The target was a helix-turn-helix DNA binding domain protein, or possibly one domain of it, and the binder was a 125-residue nanobody.

Target sequence: MTVIDIDARRRARDLIEAEADLKSIAYTYGYHSSIQATANGYAATLTELNGRRALTVEPQQSIWDTRDHVMCFLAAQPIPKGFL

Starting nanobody: QVQLVESGGGSVQAGGSLRLSCAASGYISDIALVGWFRQAPGKEREGVAALFARSGNTYYADSVKGRFTVSLDNAKNTVYLQMNSLKPEDTALYYCAAAEYSSGYIRRFPDSAYWGQGTQVTVSA

The two are predicted to dock like this:
């Protein structure tokens, strides 16, 4: 009988949700986003579609802090045409 | 329907201060983001300052760090932007925005946000 790690399942769900939150909006602004779980917390990168790194978020203890940092960077960019 | 109304704009000389207010006329449940954006003539609208309700994190554009402070008064359902040490390049129409937290609303920002009509800030040299 295998014991299921409830915290590991919660962390996996949180990662999926945070990545989904960022994927659509980052693409709309012309970026690829990625969140990385590391020993020091959750890091993130945004890469321009041409491959240039635009943002690196140092590991945060809360994945929601990491998501919020990426959202802040995107919100500071010019709003894409057709949205306003 | 929620309406956002900005106030506190005006004309001021460089080095001066202004405090912008943004009040919501209705209830916004599960707020994820409240923020201030600005648009100068001939430029696109850009983010200036934001506050994320769940984390308490704040964001400031590099051009305003140390000069502007965003805050929320929950009792009055009002968001403030304190602007100090104003510069002529801060001249713009300032908008407040609020987005409800949910996977759909965040994923569709800025189209999913409530927006105010804007308040003009003019900074003379």
């Amino acid at each position: 009988m295998t014991v299921i790690d409830i915290d590991a399942r919660r962390r996996a769900r949180d990662l999926i949700e945070a990545e989904a939150d960022l994927k659509s909006i980052a693409y709309t602004y012309g970026y690829h986003s990625s969140i990385q779980a590391t020993a020091n917390g959750y890091a993130a990168t945004l890469t321009e579609l041409n491959g240039r790194r635009a943002l690196t978020v140092e590991p945060q203890q809360s994945i929601w802090d990491t998501r919020d940092h990426v959202m802040c960077f995107l919100a500071a960019q010019p709003i894409p045409k057709g949205f306003l | 329907q929620v309406q956002l109304v900005e106030s506190g704009g005006g004309s001021v000389q460089a080095g001066g201060s202004l405090r912008l207010s943004c009040a919501a006329s209705g209830y916004i449940s599960d707020i994820a983001l409240v923020g201030w954006f600005r648009q100068a003539p001939g430029k696109e609208r850009e983010g200036v300052a934001a506050l994320f309700a769940r984390s308490g994190n704040t964001y400031y554009a590099d051009s305003v760090k140390g000069r502007f402070t965003v805050s929320l008064d929950n009792a009055k359902n009002t968001v403030y932007l304190q602007m100090n040490s104003l510069k002529p390049e801060d001249t713009a129409l300032y908008y407040c925005a609020a987005a409800e937290y949910s996977s759909g609303y965040i994923r569709r920002f800025p189209d999913s946000a409530y927006w105010g009509q804007g308040t003009q800030v003019t900074v003379s040299a």

The site was mostly helical. It took in target residues from E17 to Y29 and from R67 to A76, the strand residue L55, and a C-terminal loop running from Q77 to L84. Numbering is sequential along each chain and follows no antibody scheme.

All structures and binding effects here were predicted from modelled interfaces, and none was measured. Each trial was made on the running best and compared with it, beginning with the starting nanobody, which could not be placed on the target with confidence.

## Trial 1

The binder substitutions A32R in CDR1, F52L in CDR2 and Y101L in CDR3 together raised predicted affinity greatly. The nanobody now had a defined pose. L52 lay against target D68, H69 and C72, while L101 rested on target D68 and M71 and made a backbone hydrogen bond to R67. R32 had no consistent partner on the target. Leucines may have fitted this helix better than the bulkier aromatic rings, but no substitution could be credited alone. This design became the running best.

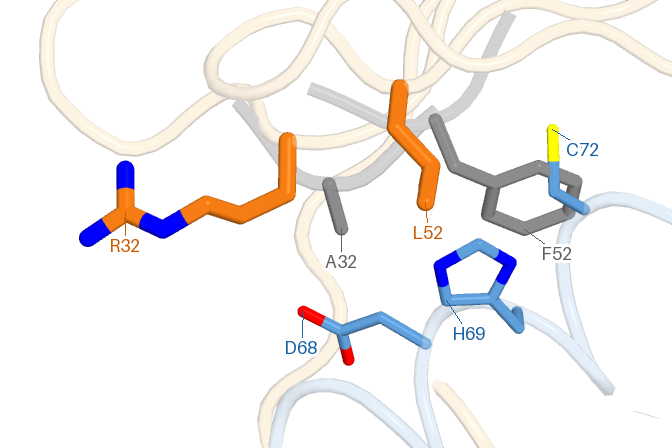
F52L and A32R with target D68, H69 and C72, the old binder laid onto the new pose; old side chains are gray, new ones orange and target residues blue. In every panel, a dashed line is a polar contact in that particular model; a bond that most other predictions lack is treated as absent in the text.

## Trial 2

With P110L in the binder's CDR3, predicted binding was weaker. Proline had nestled against I79, F83 and L84 in the target's C-terminal loop, and leucine kept only I79 and L84. Binder F37 and A50 lost target A75, and binder G47 lost its backbone hydrogen bond with target Q77. Binder R32 gained a salt bridge to target D65 but also came near the like-charged R67. Proline's compact, rigid ring probably seated the loop better.

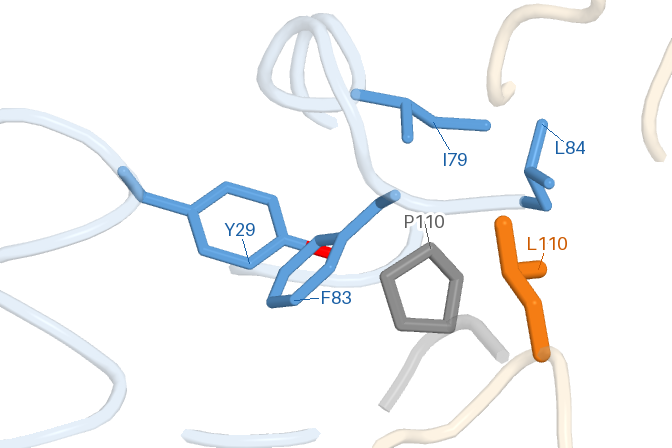
P110L with target Y29, I79, F83 and L84.

## Trial 3

P110V, at the same binder position, had a strongly negative predicted effect. Valine held none of proline's contacts with target I79, F83 and L84. In the binder framework, F37 also lost target A75 and I79, and R45 lost I79. As two aliphatic replacements had now fared worse, hydrophobicity alone seemed insufficient here, and proline's shape or backbone constraint was the likelier asset.

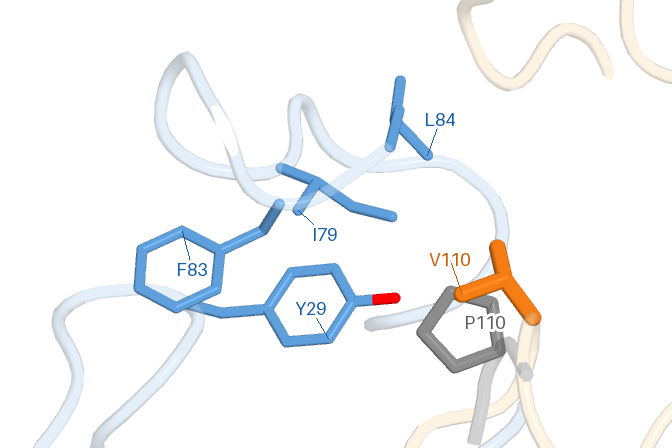
P110V with target Y29, I79, F83 and L84.

## Trial 4

F109W in the binder's CDR3 left predicted affinity about the same. Tryptophan kept phenylalanine's contacts with target M71 and A75, reached I25 and formed a hydrogen bond to Y29. However, binder A50 came away from target A75, and binder P110 from target I79. The larger ring was accommodated, with its gains perhaps offset by these losses. The running best kept F109.

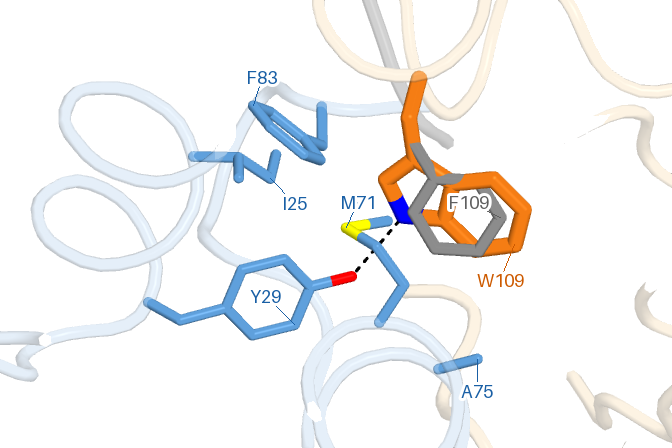
F109W with target I25, Y29, M71, A75 and F83.

## Trial 5

Predicted affinity fell sharply with the binder substitutions L51I and Y59I in CDR2 and D111P in CDR3. The variant had no reliable pose. Beforehand, L51 had only grazed target C72, and D111 had hydrogen-bonded to the backbone of target L84. Y59 had covered target L55, H69, C72 and F73, with a hydrogen bond to H69. Losing that broad aromatic contact was a plausible cause, though the three changes could not be separated.

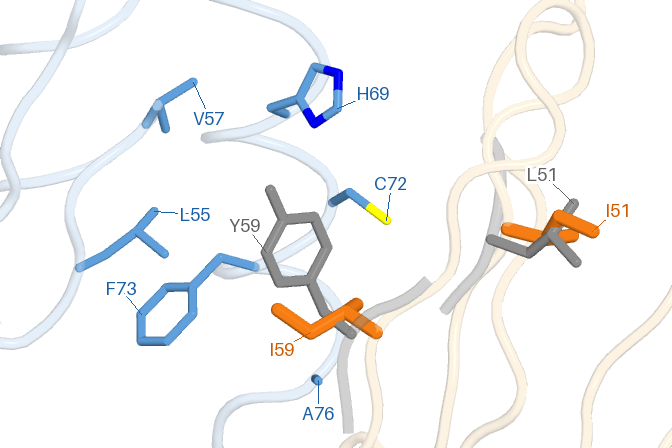
Y59I and L51I with target L55, V57, H69, C72, F73 and A76.

## Trial 6

S103R in the binder's CDR3 made predicted binding much weaker. Serine had hydrogen-bonded to target D21. Arginine might have been expected to pair with that acid, but it lay against target W64 instead. The hydrogen bond between binder G47 and target Q77 disappeared, as did the contacts of binder A50 with target A75 and binder Y59 with target H69. The long side chain may have lacked room in serine's place, shifting the whole pose.

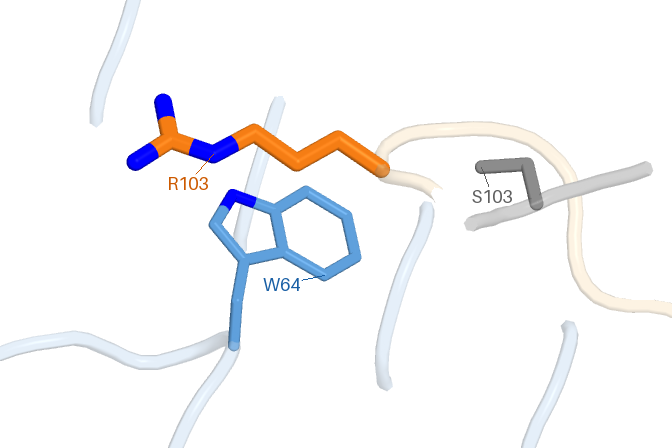
S103R with target W64, the old binder laid onto the new pose.

## Trial 7

The predicted effect of I106L in the binder's CDR3 was strongly negative. Leucine touched the same target residues as isoleucine, namely D21, R67 and M71. Elsewhere, binder R32 approached the like-charged target R67, binder A50 lost target A75, and binder P110 lost target I79. Those last two losses had been tolerated with F109W, so the contacts did not fully explain the size of the fall.

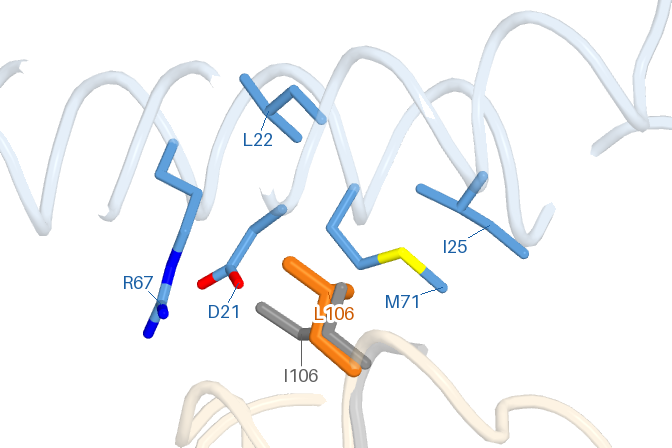
I106L with target D21, L22, I25, R67 and M71.

## Trial 8

S103Y in the binder lowered predicted affinity steeply. Serine's hydrogen bond to target D21 gave way to a complex too uncertain for contacts to be assigned. Tyrosine also carries a hydroxyl, but at the far end of a large ring. Together with the arginine result, this suggested little room for bulk at position 103.

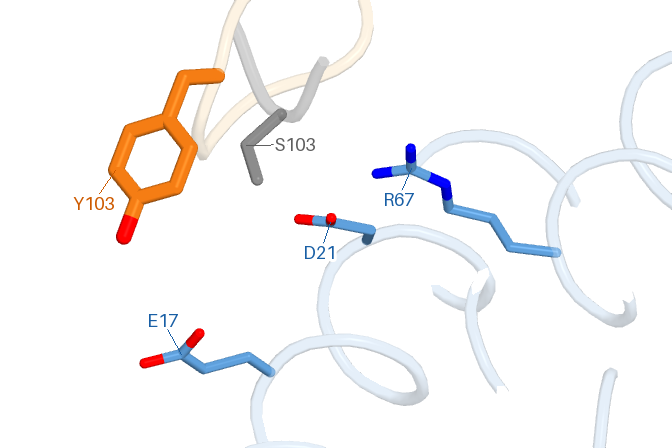
S103Y with target E17, D21 and R67.

## Trial 9

Combining binder L52Y, L101E and S103L gave far weaker predicted binding. No dependable pose remained. L52 had lain against target D68, H69 and C72, L101 against D68 and M71, and S103 had bonded to D21. Tyrosine put a ring back at 52, glutamate brought a negative charge to a position beside target D68, and leucine added nonpolar bulk at 103. Any of these could have been responsible.

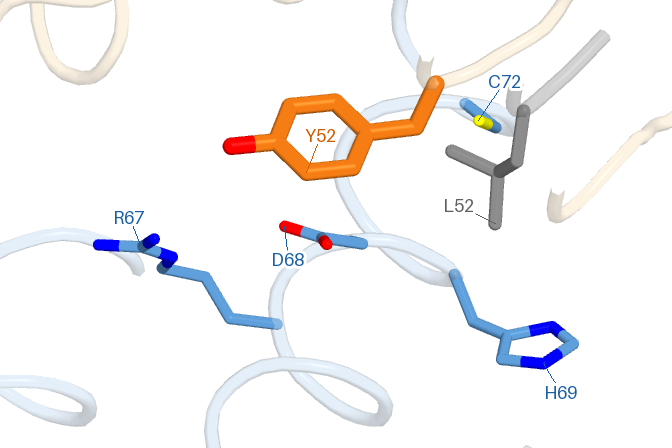
L52Y with target R67, D68, H69 and C72.

## Trial 10

S103N, I106P and P110F, all in the binder's CDR3, had a negative predicted effect. N103 lost the bond to target D21, and P106 only skimmed target I25 and M71, where isoleucine had rested on D21, R67 and M71. F110 retained I79 but not F83 or L84.

Binder R54 gained a salt bridge to target D65, and binder Y105 and R108 reached target D21 and F83, respectively. Meanwhile binder R45, G47 and A50 lost their respective target partners I79, Q77 and A75. The new contacts apparently did not make up for the old ones.

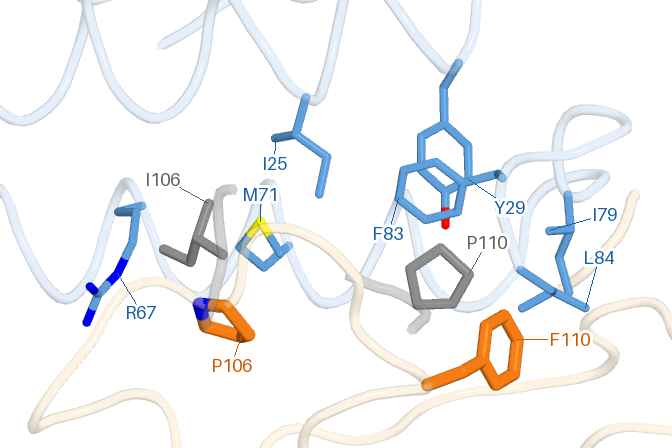
I106P and P110F with target I25, Y29, R67, M71, I79, F83 and L84.

## Trial 11

Predicted affinity dropped a long way with binder F109L. Phenylalanine had sat on target M71 and A75, whereas the leucine variant could not be placed with confidence. Since tryptophan had been tolerated, this hydrophobic patch appeared to need a broad aromatic side chain, which the smaller leucine could not supply.

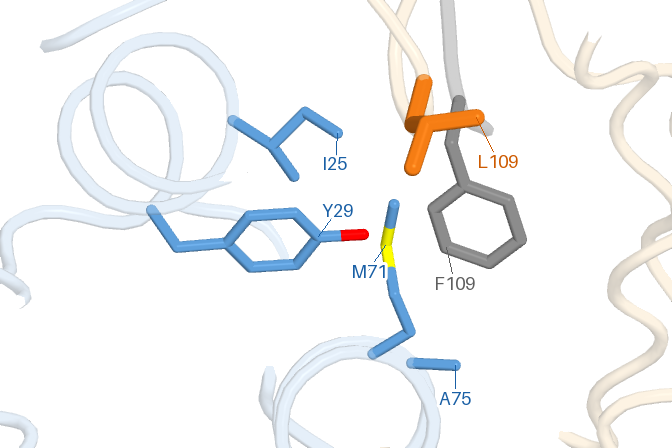
F109L with target I25, Y29, M71 and A75.

## Trial 12

With N57L in the binder's CDR2, predicted binding was much weaker. Both asparagine and leucine touched target H69, so the local contacts offered no explanation. Farther away, binder L33 and F37 lost target A75, and binder G47 lost its hydrogen bond to target Q77. The substitution may have acted by altering how the nanobody sat on the helix.

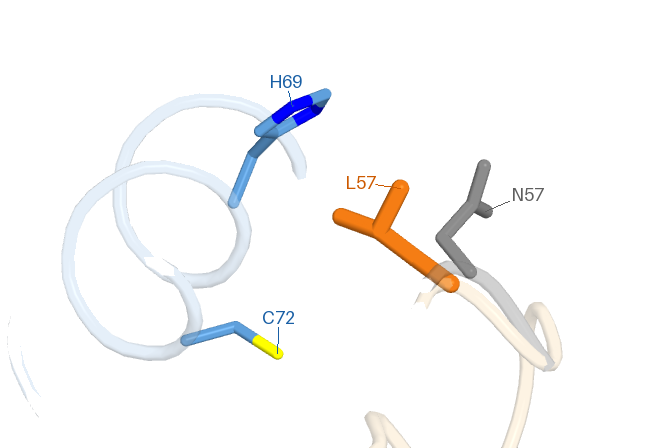
N57L with target H69 and C72.

## Trial 13

Y59W, alone in the binder's CDR2, had a large negative predicted effect. Tyrosine had spanned target L55, H69, C72 and F73 and hydrogen-bonded to H69, but tryptophan yielded no trustworthy pose. An aromatic ring as such was not enough. Tyrosine's size, its hydroxyl or both probably mattered, which also fitted the earlier variant containing Y59I.

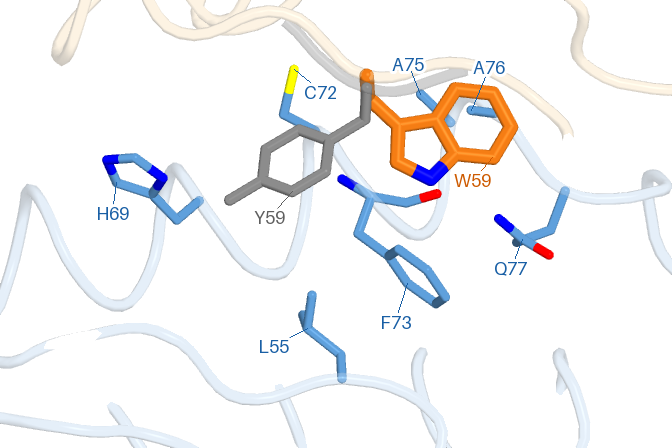
Y59W with target L55, H69, C72, F73, A75, A76 and Q77, the variant laid onto the earlier design's pose.

## Trial 14

The binder substitutions N57I, S103P and D111E left predicted binding essentially unchanged. I57 still touched target H69. P103 gave up the hydrogen bond to target D21 and just brushed E17, while E111 traded the bond to the target L84 backbone for faint contact with F83 and L84. Binder L33 and F37 lost target A75.

In this combination, then, neither hydrogen bond was indispensable, and position 57 tolerated a nonpolar residue. Proline's compactness may have suited position 103, although opposing effects could have cancelled. The running best stayed as it was.

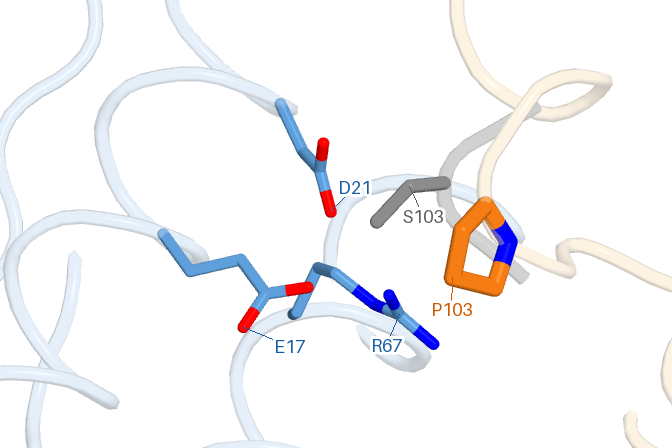
S103P with target E17, D21 and R67.

## Trial 15

Predicted affinity rose with D111N in the binder's CDR3. Aspartate had hydrogen-bonded to the backbone of target L84, whereas asparagine only lightly touched F83 and L84, so the contacts did not explain the gain. One possibility was that a neutral amide sat more comfortably than an acid beside the target's hydrophobic C-terminal end. D111N was carried forward into the running best.

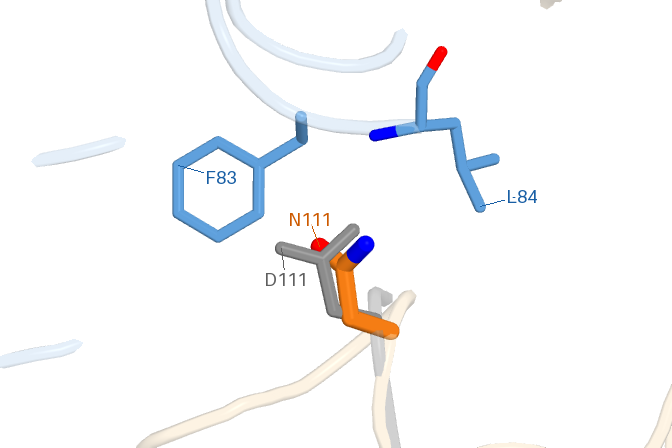
D111N with target F83 and L84.

## Trial 16

I106L, now made on the binder carrying N111, weakened predicted binding greatly. This time leucine left target D21 and R67, kept M71 and moved onto I25 and A75. Binder Y59 also lost its packing against target H69. A large fall on both backgrounds suggested that side-chain shape mattered at 106, since leucine has the same atoms as isoleucine but branches one carbon farther out.

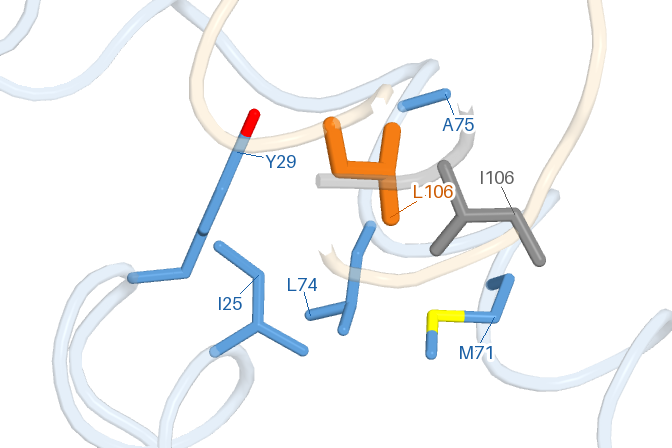
I106L with target I25, Y29, M71, L74 and A75, the old binder laid onto the new pose.

## Trial 17

Binder I106V made no appreciable difference to predicted affinity. Valine preserved isoleucine's contacts with target D21, R67 and M71. Both residues branch at the beta carbon, so that feature seemed to count for more than isoleucine's extra carbon. The running best retained I106.

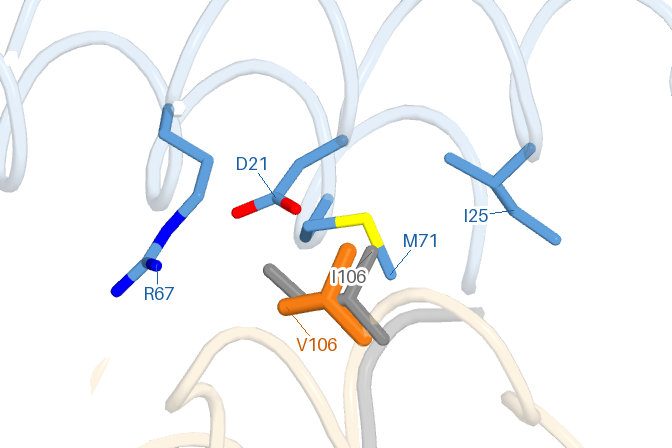
I106V with target D21, I25, R67 and M71.

## Trial 18

Y59W, S103A and I106A together in the binder gave much weaker predicted binding. The pose became uncertain. The substitutions replaced the tyrosine that covered target L55, H69, C72 and F73, the serine that by now bonded to both target E17 and D21, and the isoleucine on target D21, R67 and M71. Y59W alone had already caused a large fall, so little could be learned about either alanine.

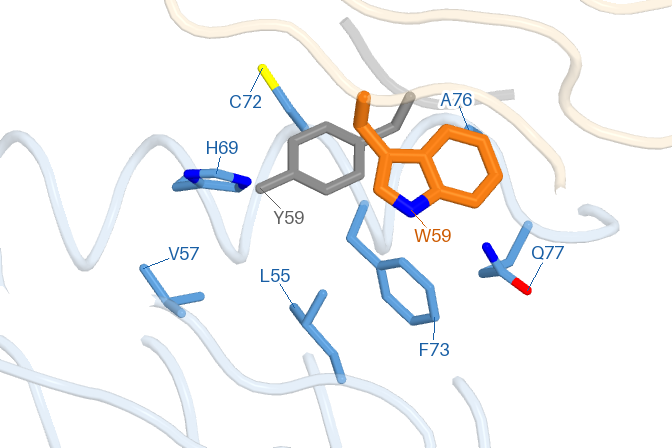
Y59W with target L55, V57, H69, C72, F73, A76 and Q77.

## The final design

The overall best was the design from trial 15, carrying A32R, F52L, Y101L and D111N. Its interface was modelled with confidence, and its predicted binding was far stronger than that of the start.

Final sequence: QVQLVESGGGSVQAGGSLRLSCAASGYISDIRLVGWFRQAPGKEREGVAALLARSGNTYYADSVKGRFTVSLDNAKNTVYLQMNSLKPEDTALYYCAAAELSSGYIRRFPNSAYWGQGTQVTVSA

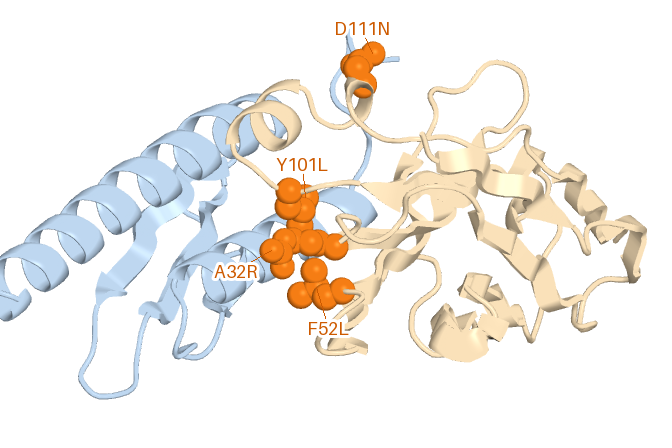
The whole final complex, with the target pale blue, the binder pale orange and the side chains that differ from the start as orange spheres.

## What the target wants from a binder

The predictions favored close, largely nonpolar coverage of the target helix from R67 to A76. Binder L52 and L101, introduced together, lay along it, with L33 and A50 on target C72 and A75. Binder position 59 did best with tyrosine, and 109 with phenylalanine or tryptophan. Position 106 suited the beta-branched isoleucine or valine.

At the target's C-terminal loop, the predictions favored proline at binder 110 and asparagine over aspartate at 111. Binder framework residues F37, R45 and W115 added contacts with target I79 or L84. Every variant noted above as losing the backbone bond between binder G47 and target Q77 had weaker predicted binding. At the target's acidic E17 and D21, a compact residue such as serine suited binder 103, while binder R107 formed a salt bridge with D21.

The predictions argued against bulky residues at binder 103, tryptophan at 59, valine at 110, and leucine at 57, 106, 109 or 110. They favored preserving the fit of the whole interface, since a new contact in one place often came with losses in another.